# Shaping a helical minibinder against YjaB

The starting design was an 81-residue minibinder that lay with three helices against YjaB, a putative bacterial N-acetyltransferase.

Target sequence: MIRKFETRDTESIVDVWLSASKLAHPFLSDSFLKKETDNVRNLYLPNAETWVADVDGSVVGFIALLGNEVGGLFVDPHFHGRKLGKALVDQAVSLHGLIELEVFKHNKIGRKFYARYGFEKISEGYNDMSEQFVLRLRYSA

Starting design: SFMLKFAELFFRKAINNNEALEKLAKFLIEFMKALEMDPELIKKMEELYEEYKGDPEKLKELIRELIKEIFKWFRKKAAEQ

Here is the predicted structure of the unmutated complex.
């Protein structure tokens, strides 16, 4: 079930984010990750529109939006392959009609997911801050 | 996994709010400290923050440099494993 984030979900979201971050960036220290969970609680969640994937009472994924732009999409690695990413994006599309995001050109997994969903590349450019090529993707219902 | 991507997105949304710019710059400096980045670089960024606070155009310049340095650190660490 996809539903709106509630304050009681905060620790579950922190856990999902932590699991995904350890997998993606194994070089990050535990002390850094602990400090970053405070930022998720106190900076990230208060400033974003967040929807959660609730599987049998457990929050196992979320999508965070600023306006019509996706800031983050996370699914607990143990729950990959259940189309939860698609369900989270479906909710964002249902609410906003048009959504956009940026993905690094080298992020093969992310690009494949968004292409299969039906996102179109509307531009490609060098992001000076990340010093990487990024694709801007758009989906209109 | 990405506080940096969200910080960049938040920067684009908050560009004309001096209080938001000051909060974001301080957040990014604390982020550098948590990553244990080069102390001399952190000291320089703190000095620039003190000089630039209250000046939205200079704060925007500082935020861009902060984000750029943090991205560079991540790329270096990924290459080192």
């Amino acid at each position: 079930m996809i539903r709106k984030f509630e304050t009681r979900d905060t620790e579950s979201i922190v856990d999902v984010w932590l699991s995904a971050s350890k997998l993606a960036h194994p070089f990050l220290s535990d002390s850094f990750l602990k400090k970053e969970t405070d930022n998720v609680r106190n900076l990230y969640l208060p400033n974003a529109e967040t929807w959660v994937a609730d599987v049998d009472g457990s929050v196992v994924g979320f999508i965070a939006l600023l306006g019509n732009e996706v800031g983050g999409l996370f699914v607990d690695p143990h729950f990959h392959g259940r189309k939860l990413g698609k369900a989270l994006v479906d909710q964002a599309v249902s609410l906003h009609g048009l959504i956009e995001l940026e993905v690094f050109k080298h992020n093969k997994i992310g690009r494949k997911f968004y292409a299969r969903y039906g996102f179109e590349k509307i531009s490609e450019g060098y992001n000076d801050m990340s010093e990487q090529f990024v694709l801007r993707l758009r989906y209109s219902a | 996994s990405f506080m940096l991507k969200f910080a960049e997105l938040f920067f684009r949304k908050a560009i004309n709010n001096n209080e938001a710019l000051e909060k974001l710059a301080k957040f990014l400096i604390e982020f550098m400290k948590a990553l244990e980045m080069d102390p001399e670089l952190i000291k320089k960024m703190e000095e620039l923050y003190e000089e630039y606070k209250g000046d939205p155009e200079k704060l925007k310049e500082l935020i861009r440099e902060l984000i750029k340095e943090i991205f560079k650190w991540f790329r270096k660490k990924a290459a080192e494993q």

Binder helix 1 ran across target W17, Y44 and L66, and helix 2 rested on the target's helical surface from F32 to L43. Helix 4 spanned two target patches, H25 to L28 and M129 to E131. All structures and binding effects here were computed, and none was tested experimentally.

## Step 1: L35E

The swap L35E was predicted to be harmless. In helix 2, glutamate kept leucine's contact with target F32 and added a hydrogen bond to target S29, for no net benefit. The start remained the working design.

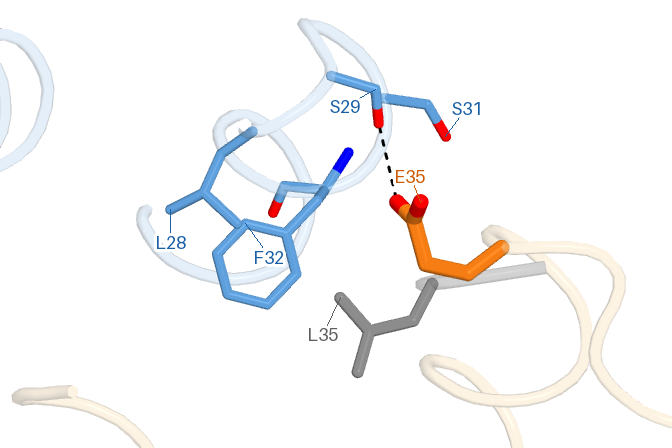
L35E near target S29 and F32, with the old side chain gray, the new orange and target residues blue. Here and below, any dashes link polar atoms that lie close in one sampled model; some don't hold up in repeat predictions, and the text doesn't count them.

## Step 2: M3V and F27Y

M3V with F27Y left predicted binding about the same, and neither was kept. Valine in helix 1 still touched target W17 and Y44, while tyrosine in helix 2 preserved the ring's packing and added a hydrogen bond to target N39.

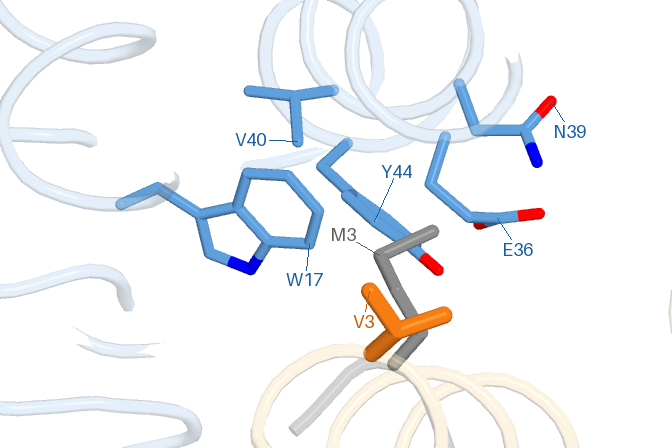
M3V beside target W17 and Y44.

## Step 3: F6P and F31Y

F6P and F31Y made a comparable predicted binder and were set aside. Binder F6 had touched target Y44, A48, L66 and G71, whereas proline reached only Y44, suggesting that the ring was dispensable here. Tyrosine 31 stayed against target F32 and E36.

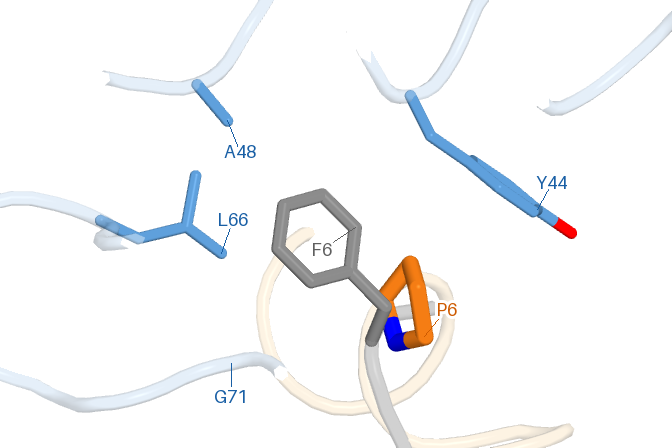
F6P beside target Y44, A48 and L66.

## Step 4: F6M

F6M alone was predicted to be neutral and was not retained. Flexible, hydrophobic methionine covered most of the ring's footprint, keeping target Y44, L66 and G71 but losing A48.

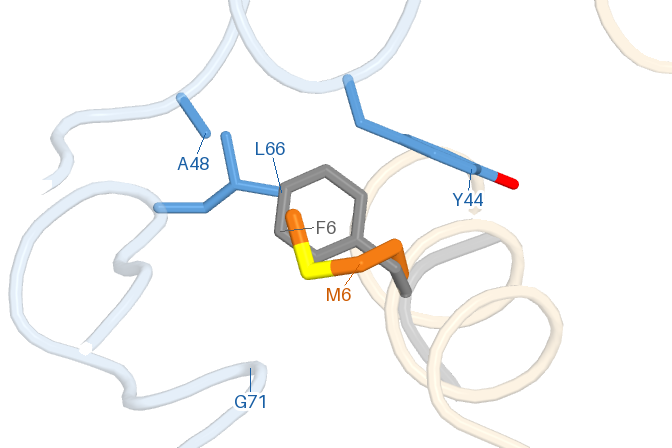
F6M among target Y44, L66 and G71.

## Step 5: F31Y, K68L and F71W

With F31Y, K68L and F71W, the modelled interface held level, so the working design stood. In helix 4, leucine lost lysine's salt bridge to target E131 but gained a backbone hydrogen bond to target M129. Tryptophan kept target F104 and S130 while losing M129, and tyrosine 31 packed as phenylalanine had.

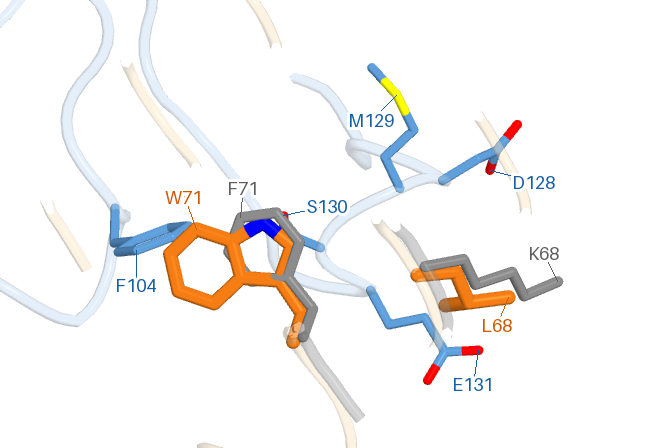
K68L and F71W near target F104, M129 and E131.

## Step 6: L35M, F71R and R75M

L35M, F71R and R75M were predicted to destabilize the complex and were dropped. No reliable pose emerged, leaving the new contacts unknown. Removing binder F71's ring from target F104, or binder R75's salt bridge to target E131, may have contributed.

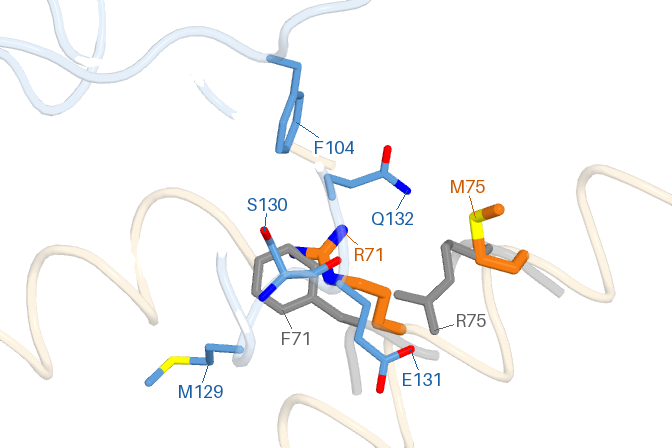
F71R and R75M with target F104, S130 and E131.

## Step 7: F31Q

F31Q was predicted to bind far better and entered the working design. Phenylalanine in helix 2 had leaned on target F32 and E36; glutamine instead hydrogen-bonded to target E36 and N39. An amide both donates and accepts hydrogen bonds, which probably suited this polar patch better than either aromatic ring had.

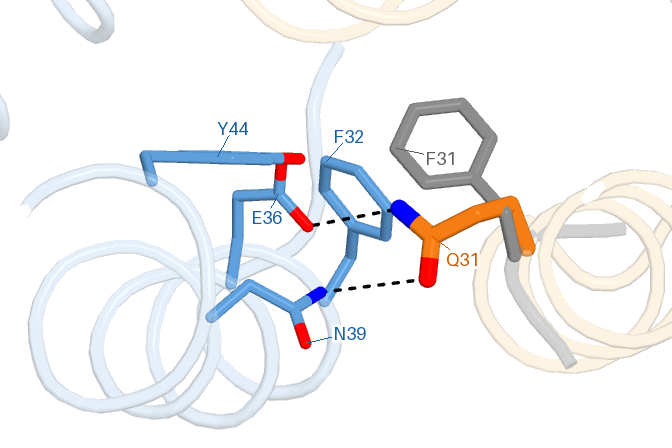
F31Q beside target F32, E36 and N39.

## Step 8: S1E

S1E gave a far poorer predicted binder and was discarded. The binder's first residue moved from target H25 to target F104, and binder E8 came close to the similarly charged target E102. Repulsion may have mattered, though these contacts hardly explain so large a loss.

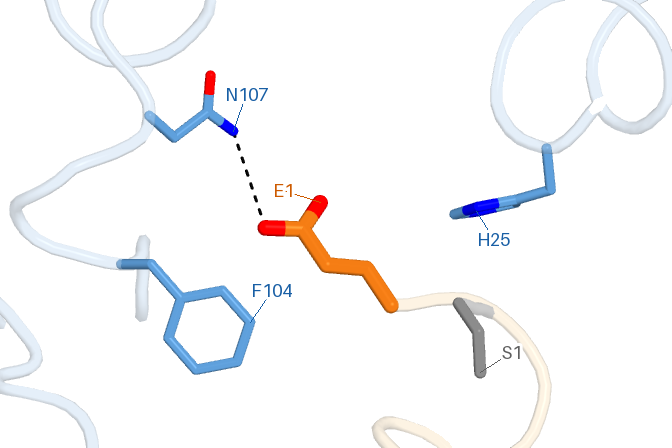
S1E with target H25, F104 and N107.

## Step 9: F6L and K68L

F6L with K68L was predicted to be very harmful and was rejected. Leucine 6 still touched target Y44 and L66, while leucine 68 again traded the salt bridge to target E131 for a backbone hydrogen bond. That trade had been tolerated in step 5, so the cause remained unclear.

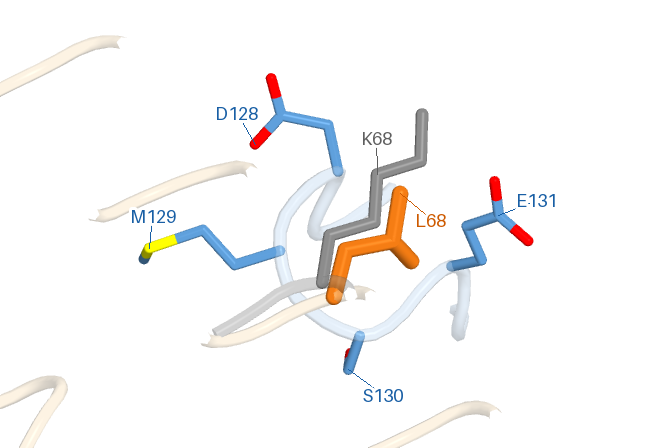
K68L beside target M129 and E131.

## Step 10: F71I

With F71I, the modelled interface deteriorated, and phenylalanine stayed. Isoleucine retained target M129 and S130 but lost F104, suggesting that a shorter, branched side chain could not replace the ring's reach. Binder E8 also lost its hydrogen bond to target N127.

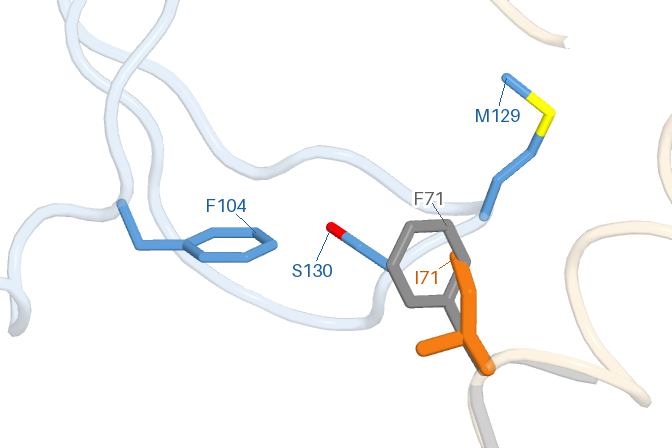
F71I near target F104, M129 and S130.

## Step 11: K13R and F71Y

K13R and F71Y were predicted to be harmless but were not adopted. Arginine in helix 1 rested on target L66, which lysine had only grazed. Tyrosine preserved the ring's contacts with target F104, M129 and S130.

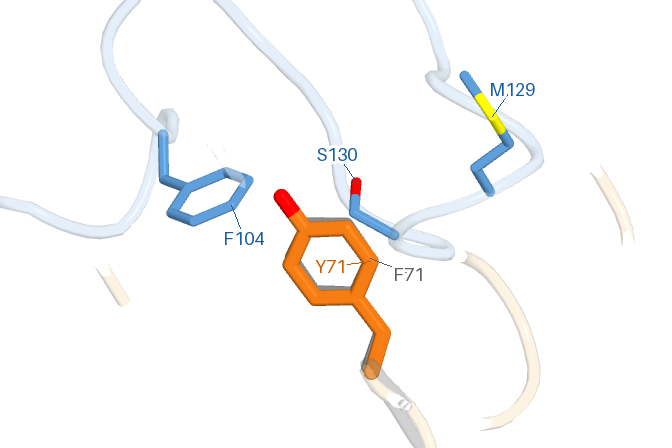
F71Y beside target F104, M129 and S130.

## Step 12: L9Y, F71Y and K72R

L9Y, F71Y and K72R were predicted to stabilize the complex, and all were carried forward. Tyrosine 9 kept target L66 but lost E69, and tyrosine 71 packed like phenylalanine. Lysine 72 had lacked a consistent partner; arginine formed a salt bridge to target E131 as binder K68 lost its own. That pairing may have been more favorable, but its effect was not isolated.

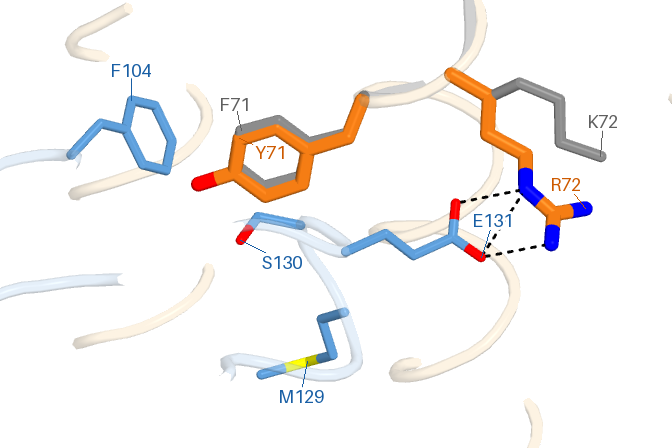
F71Y and K72R near target F104, M129 and E131.

## Step 13: F6M and E8T

F6M with E8T made a better predicted binder, which became the working design. Phenylalanine 6 by then lay on target L43, Y44 and N47; methionine met Y44 and L66, and binder F2 regained target W17. Threonine gave up glutamate's contacts with target N127 and M129, but removed a negative charge seen earlier near target E102. Either repacking or reduced repulsion could have helped.

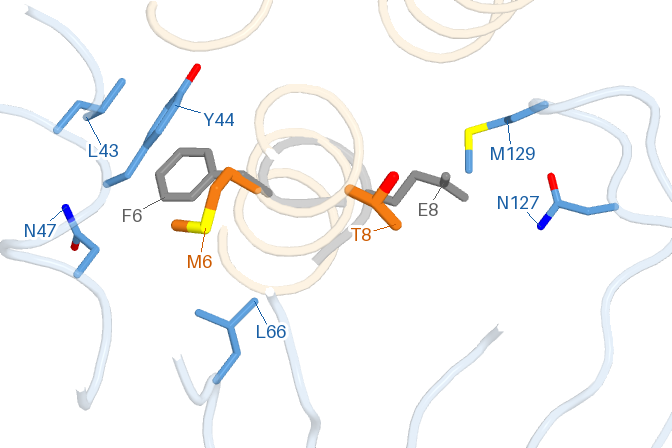
F6M and E8T with target Y44, L66, N127 and M129.

## Step 14: M3V, Y71L and F74Y

After M3V, Y71L and F74Y, the modelled interface deteriorated sharply, and none was kept. Valine touched target Y44, and tyrosine 74 held the same target loop as phenylalanine. Leucine 71 lost target F104 and M129, making it the likeliest cause given step 10.

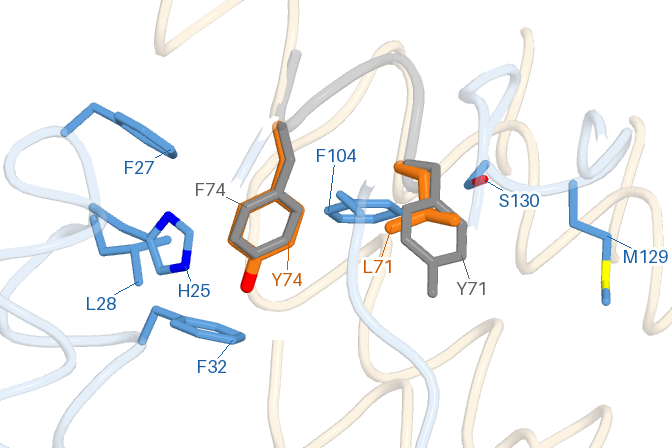
F74Y and Y71L near target H25, F27, F104 and M129.

## Step 15: F10N, K77E and A78L

The variant with F10N, K77E and A78L was predicted to bind far worse and was dropped. Asparagine lost the ring's packing on target L43 and N47, and glutamate lost lysine's contact with target F27. Leucine 78, late in helix 4, reached target H25, apparently without making up for those losses.

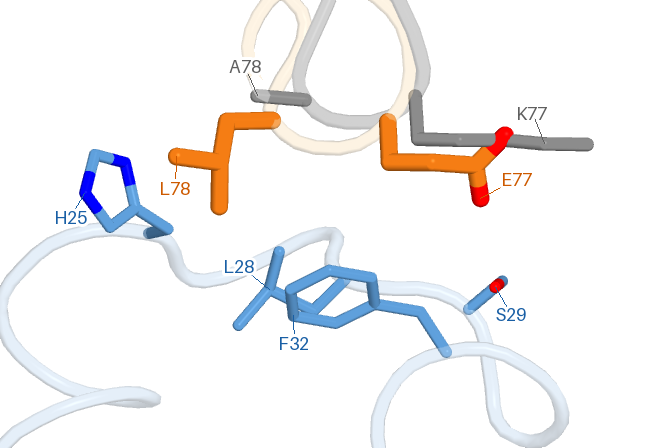
A78L and K77E near target H25 and L28, with the old binder laid onto the new pose.

## Step 16: F2L and F10Y

F2L and F10Y were predicted to be harmful, leaving the working design unchanged. Binder F2 had nestled among target W17, Y44, A64, G71, G72 and F74; leucine touched only Y44. Tyrosine 10 lost target L43 but hydrogen-bonded to the backbone of target N47. An underfilled pocket was a plausible cause, though neither swap was tried alone.

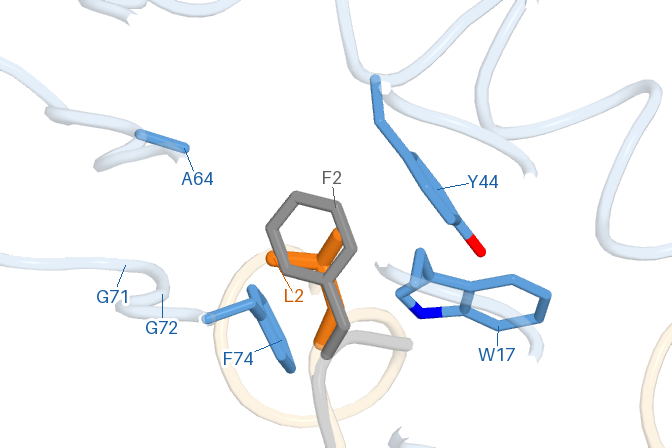
F2L among target W17, Y44, A64 and F74.

## What YjaB wants from a binder

The best design came from step 13. It carried F6M, E8T, L9Y, F31Q, F71Y and K72R, and was predicted to bind far better than the start.

Final design: SFMLKMATYFFRKAINNNEALEKLAKFLIEQMKALEMDPELIKKMEELYEEYKGDPEKLKELIRELIKEIYRWFRKKAAEQ

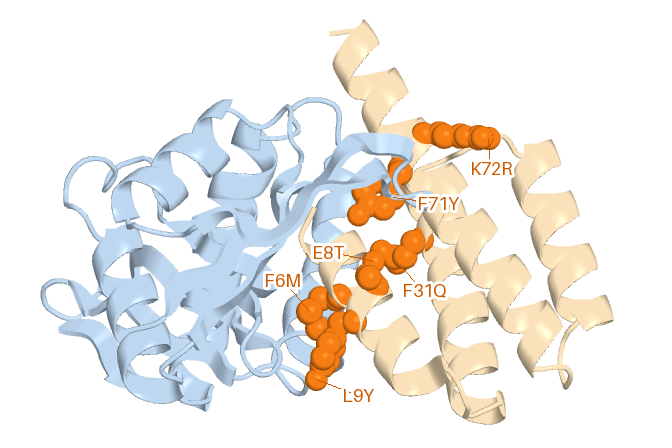
The final complex, with the target pale blue, the binder pale orange and side chains that differ from the start as orange spheres.

The predictions most clearly favored glutamine at binder position 31, hydrogen-bonding to target E36 and N39. They also favored an aromatic ring at 71, against target F104: phenylalanine, tyrosine and tryptophan were all tolerated, whereas variants with isoleucine, leucine or arginine fared worse.

Less directly, the models favored phenylalanines at binder positions 2 and 10, facing target W17 and L43 respectively, with methionine 6 and tyrosine 9 over target L66. In helix 4, arginines 72 and 75 paired with target E131, while binder W73, F74 and K77 covered the loop around target F27. The predictions argued against glutamate at the binder's first position and, more tentatively, against shrinking the rings at 2 and 10 or making position 77 acidic.